Ranking minibinder variants against a bacterial HEPN domain-containing protein

The target is a bacterial HEPN domain-containing protein, shown here as what may be a single domain: MLINGYLEKAEKKLEVAKRLLASGDYEDAISRAYYAVYHATQALLLTEGQHAETHKGVVTLFGLLFVKTGKFSKNFGKYLANLKDDRESGDYEVFTYIDEETAQAAMNEATEFIAEAKHYLEKSGFLS

The starting design is a 70-residue minibinder: SRNLAPDTPDSDRVFMRMMFRMYDLVDRAEKSTDEEEKAALKQQLRDLQQDMRDLGFDPDKLLDFWLADL

Modelled complex:
Amino acid sequence: MLINGYLEKAEKKLEVAKRLLASGDYEDAISRAYYAVYHATQALLLTEGQHAETHKGVVTLFGLLFVKTGKFSKNFGKYLANLKDDRESGDYEVFTYIDEETAQAAMNEATEFIAEAKHYLEKSGFLS
Amino acid sequence: SRNLAPDTPDSDRVFMRMMFRMYDLVDRAEKSTDEEEKAALKQQLRDLQQDMRDLGFDPDKLLDFWLADL
């Protein structure tokens, strides 16, 4: 089932992100954590018959279908937006290093998001 | 921490910061028991909505809902 595929992809990306964090690859860890949440969000959107074509679309549709409706708290909207913003920009004029504390916070947010997405999908009958 | 000028071409980063701020302002306004603070937070939400429109984003389905509910 496509929903299960997206959730499995999300969980695998989170596992990669955890290994990168443990090895001190903080920027890459954050990038993979966002990608994990991106896939988990696509799994959620599929339960409403939707698929986002862009990163802005992912955040907008999640807000409309899951936060506005009360299915997810506003904290999860903040996590999704913040994780995307935490990715490296590539602007040479911006101080862009990522420390361990920032990477750990991003990892905690991603872990919580995916756990809640999995709980929602299980509770709603999409995984079993 | 990242600092992004309002006129940068990185519209995804700008949009995500504005969405984060939207959720933060709504959450703070809902939890506030101080009417002056709540009014100021609602005004910040209205200002954010206009800023998003000015940048070509389409925020209104979420922000109209929250402003009416608060």

All the structures and outcomes that follow are computed predictions, and none has been measured.

What's the predicted verdict on Y23W? Unfavourable, with weaker binding. In the binder's first helix, Y23 lies against the target's V67, K74, G77 and K78. With tryptophan there, the binder cannot be placed reliably. Glycine leaves a shallow space on a helix, and the one at target G77 may fit a single ring better than a fused pair. The start remains the best design so far.

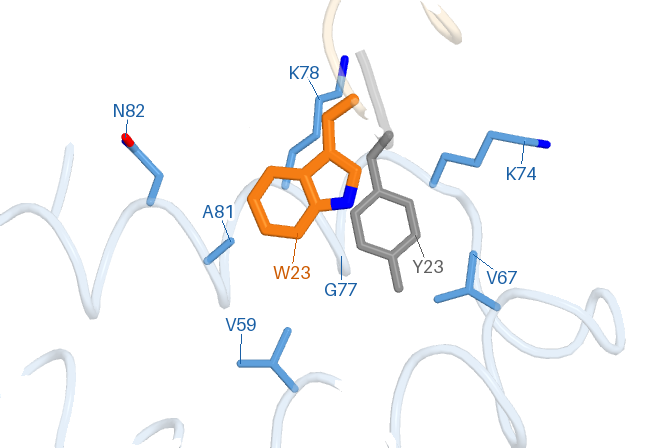
Y23W laid onto the earlier pose near target V67, K74, G77 and K78, with the old side chain gray, the new one orange and target residues blue. These views use one predicted model apiece and draw its polar contacts as dashes; some don't hold up in repeat predictions, and the text doesn't count them.

Is V26T predicted to be affinity-enhancing, affinity-reducing or neutral? Affinity-reducing. V26, a turn further along the binder's helix, rests against target K74, and the variant has no dependable bound position. Threonine is about the size of valine, so the likely trouble is a hydroxyl where the lysine's hydrocarbon stem favours a methyl group.

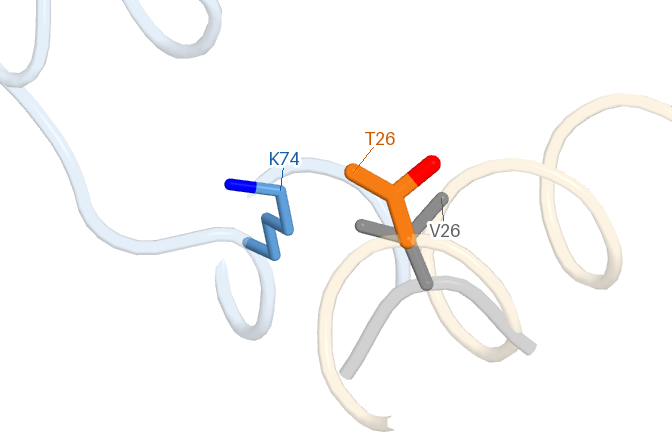
V26T beside target K74.

Should we expect D12L/L62P to boost binding? No, expect a decline. Binder D12 forms a salt bridge with target K56, while L62, in the binder's third helix, meets target G63, L64 and K68. The variant's placement is uncertain. Leucine removes a charge pair and proline tends to break a helix, so either could be responsible.

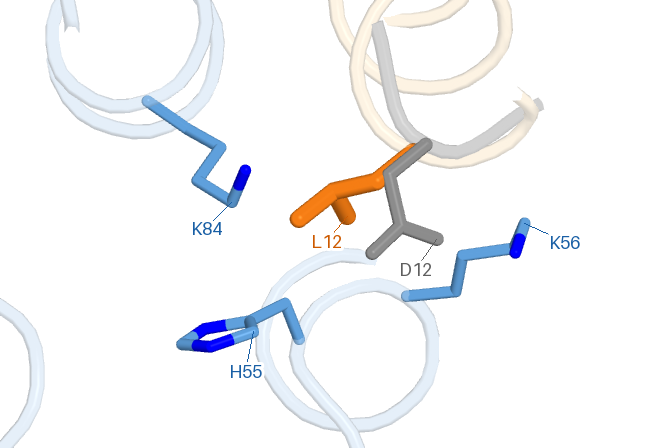
D12L laid onto the earlier pose near target H55, K56 and K84.

Say we engineer F65A into the binder. Gain, loss or no real change in binding? A large predicted gain. The third-helix phenylalanine leans on target K68, which alanine only grazes. Binder D69 now forms a salt bridge with that lysine, and binder D12 reaches target K84. Meanwhile binder M16 and L62 lose touch with target K56 and K68 respectively, and binder D27 loses its bridge to target K78. Removing the ring may let the binder settle more comfortably. F65A is carried forward.

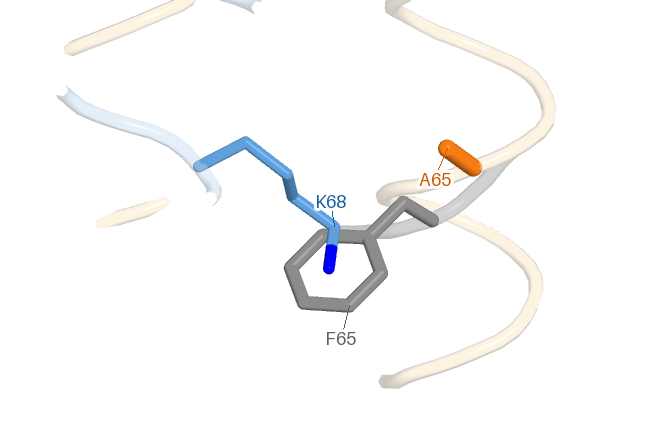
F65A beside target K68.

What's the verdict on D7M? Unfavourable, with weaker predicted binding. In the best design so far, the loop residue D7 forms a salt bridge with target K56, whereas methionine finds no lasting partner. Binder L62 regains target K68, but that apparently cannot make up for the missing charge pair.

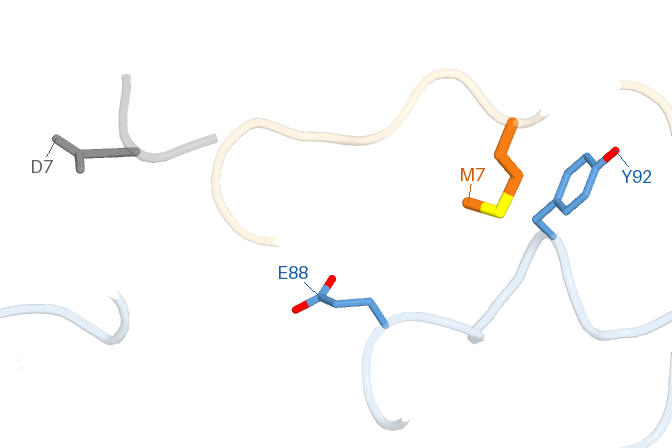
D7M with target E88 and Y92, the old binder laid onto the new pose.

How would you classify S11F/M19N: enhancing, reducing or neutral? It is predicted to reduce affinity sharply. In the binder's first helix, S11 hydrogen-bonds to target K56 and M19 covers target V59. No trustworthy complex emerges for the variant. One change removes a hydroxyl and the other puts a polar amide by a hydrophobic surface, and their costs cannot be separated.

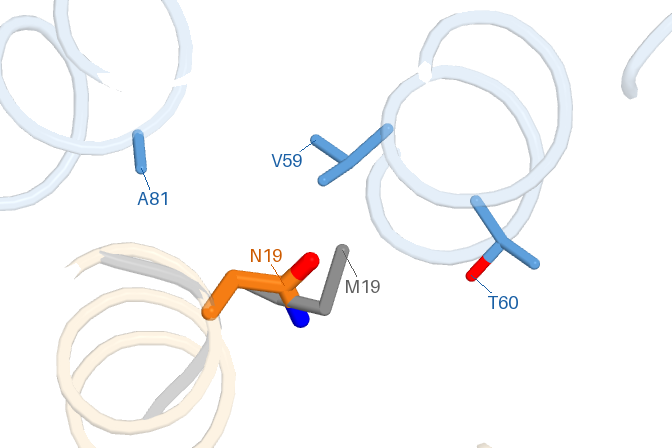
M19N near target V59, T60 and A81.

Should we expect D12H/M19W to strengthen binding? No, expect a steep decline. Binder D12 pairs with target K56 and touches K84, while binder M19 meets target V59. Again the variant cannot be placed with confidence. Mostly uncharged histidine is a poor substitute for an acid among lysines, and tryptophan may be too bulky to replace flexible methionine, though neither is tested alone.

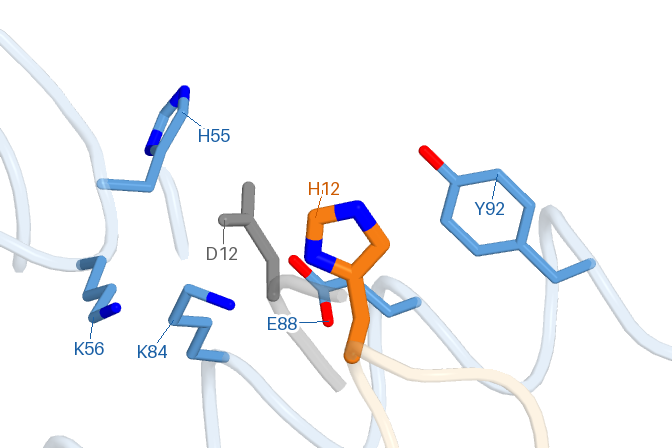
D12H near target H55, K56, K84 and E88.

Say we put D27N into the binder. Gain, loss or no real change? A large predicted loss. In the best design so far, this first-helix aspartate lies against target K74, and with asparagine the binding arrangement becomes uncertain. The two side chains are nearly the same shape, which suggests that negative charge matters near target K74 and K78, even without a steady salt bridge.

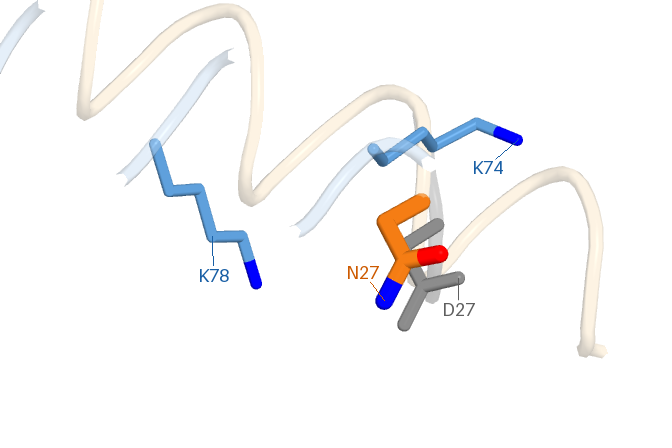
D27N laid onto the earlier pose beside target K74 and K78.

What's the verdict on D10E/W66F? Favourable: predicted binding improves. Position 10, in the binder's first helix, makes no lasting target contact with either acid. In its third helix, W66 spans target V67, K68 and K74, whereas phenylalanine keeps only K68, which binder A65 now also rests against. These contacts do not readily explain the gain. Both changes join F65A in the best design so far.

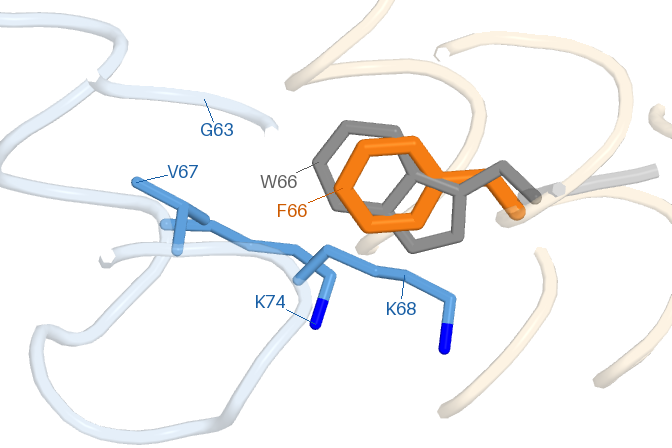
W66F near target V67, K68 and K74.

Is F20T/A65Y affinity-enhancing, affinity-reducing or neutral? The prediction is affinity-reducing. F20, in the binder's first helix, lies across target K78 and N82, while threonine offers just a hydrogen bond to N82. Tyrosine at binder position 65 touches target L64 as well as K68, but binder K61 loses L64. Less hydrophobic surface at 20, or the return of a ring at 65, could account for the decline.

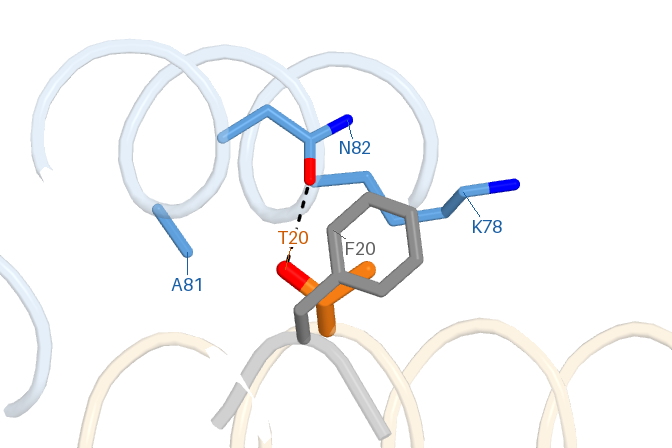
F20T near target K78, A81 and N82.

Should we expect a boost from F66W? No, expect about the same binding. Tryptophan again reaches target V67 and K74 alongside K68, while binder A65 loses its contact with K68. Since undoing W66F costs little, the earlier gain may owe something to D10E, for reasons the contacts do not show. F66 stays.

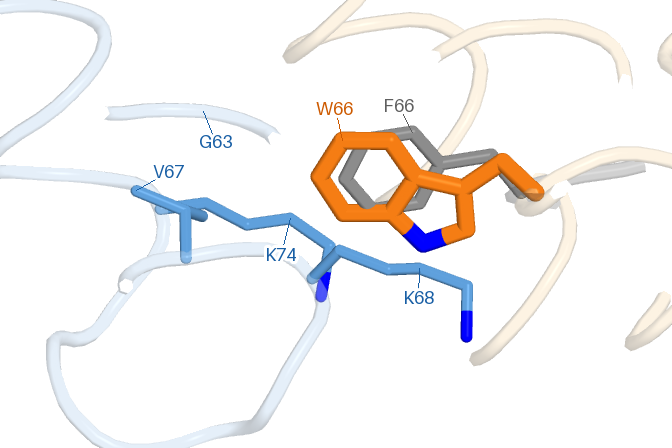
F66W near target G63, V67, K68 and K74.

Say we engineer D7S/F66D. Gain, loss or no real change? A large loss is predicted. Binder D7 now only brushes target T54 and K56, and binder F66 sits against target K68. The variant has no reliable placement. Serine removes a charge near a lysine, and aspartate takes away a hydrophobic ring, so both may contribute.

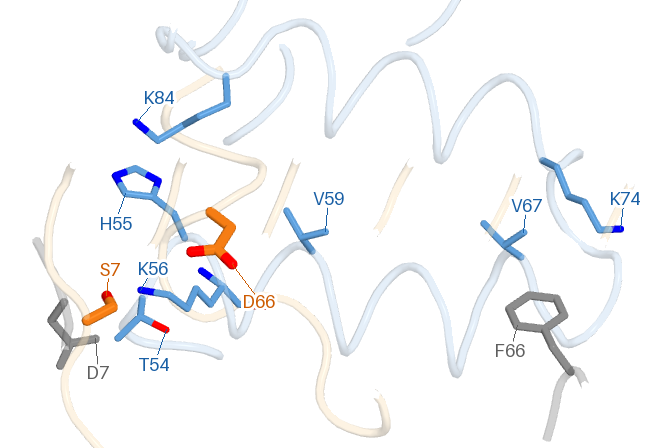
D7S/F66D laid onto the earlier pose near target T54, K56, V67 and K74.

What's the verdict on F66L? Very unfavourable, with much weaker predicted binding. Replacing the ring that meets target K68 leaves the binder's position in doubt. Leucine is hydrophobic too, so that property alone seems insufficient. With phenylalanine and tryptophan performing alike, this position probably needs a broad aromatic face.

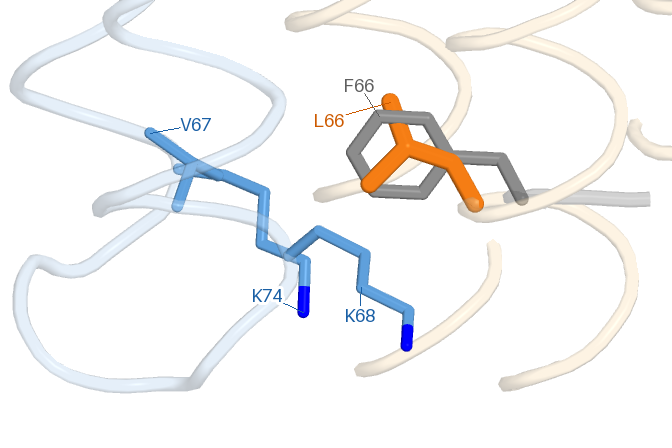
F66L near target V67, K68 and K74.

How would you classify F20I: enhancing, reducing or neutral? It is predicted to enhance affinity. Isoleucine keeps the contact with target N82 and trades K78 for A81. A compact hydrophobic branch probably fits well over the small alanine. Threonine is also branched but is polar, which may be why it did not behave the same way, although it came with a second change. F20I is carried forward.

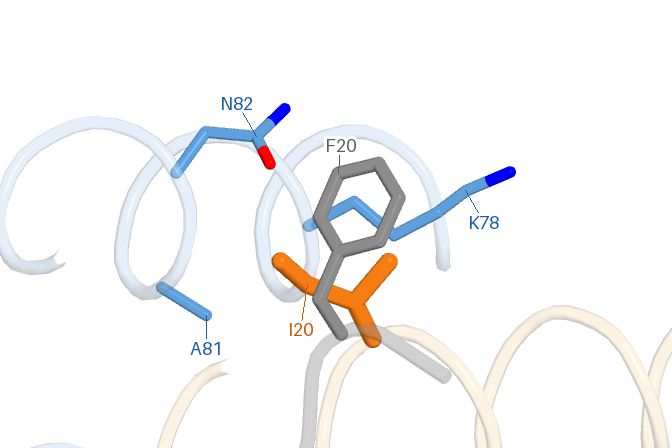
F20I near target K78, A81 and N82.

Should we expect D7N/P9E to boost binding? No, expect no real change. Asparagine in the binder's loop keeps target T54 but gives up the salt bridge to K56. At the start of the first helix, P9 skims target E88 and Y92, whereas glutamate contacts both but brings its charge close to the target's acidic E88 and D91. Added contact may offset poorer electrostatics. Neither change is kept.

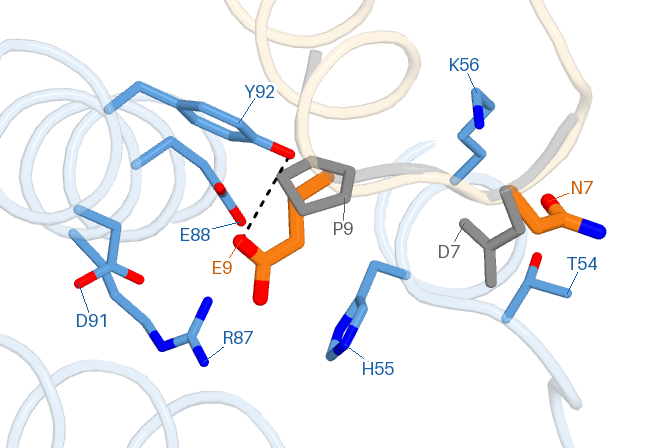
D7N/P9E near target T54, K56, E88, D91 and Y92.

Say we make F66W again, now with I20 in place. Gain, loss or no real change? No real change is predicted. Tryptophan touches target V67 in addition to K68, yet the wider reach brings no clear benefit, suggesting that one ring is enough. F66 is retained.

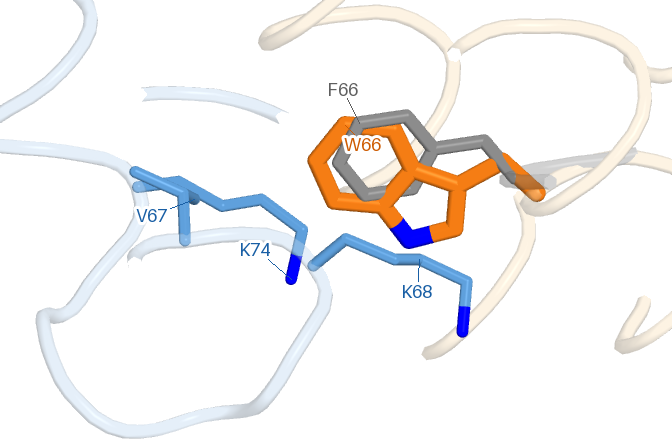
F66W beside target V67, K68 and K74.

The best design overall carries D10E/F20I/F65A/W66F, has a confidently modelled interface, and is predicted to bind far better than the start: SRNLAPDTPESDRVFMRMMIRMYDLVDRAEKSTDEEEKAALKQQLRDLQQDMRDLGFDPDKLLDAFLADL

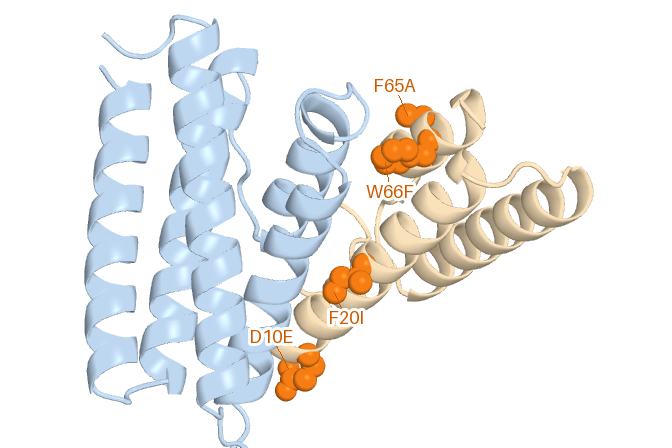
The whole final complex, with the target pale blue, the binder pale orange and side chains that differ from the start as orange spheres.

So what does this target want from a binder? The predictions favour a largely hydrophobic stripe along the binder's first helix. F15, M16 and M19 gather around target V59, a compact isoleucine at 20 covers target A81, tyrosine at 23 lies over target G77, and valine at 26 meets target K74. Around that stripe they favour acids facing lysines: binder D7 and D12 by target K56, binder D24, D27 and E30 by target K74 and K78, and binder D69 by target K68. Binder R13 and R17 pair with target D85, although these, like several other contacts, are never varied.

In the third helix, the predictions favour leucine at 62 against target G63 and L64, small alanine at 65, and either phenylalanine or tryptophan at 66. They argue against phenylalanine at 65, tryptophan at 23, threonine at 26, leucine at 66, methionine at 7 and neutralising D27. Replacing D12 or M19, or putting proline at 62, also looks risky, though that evidence comes only from paired changes.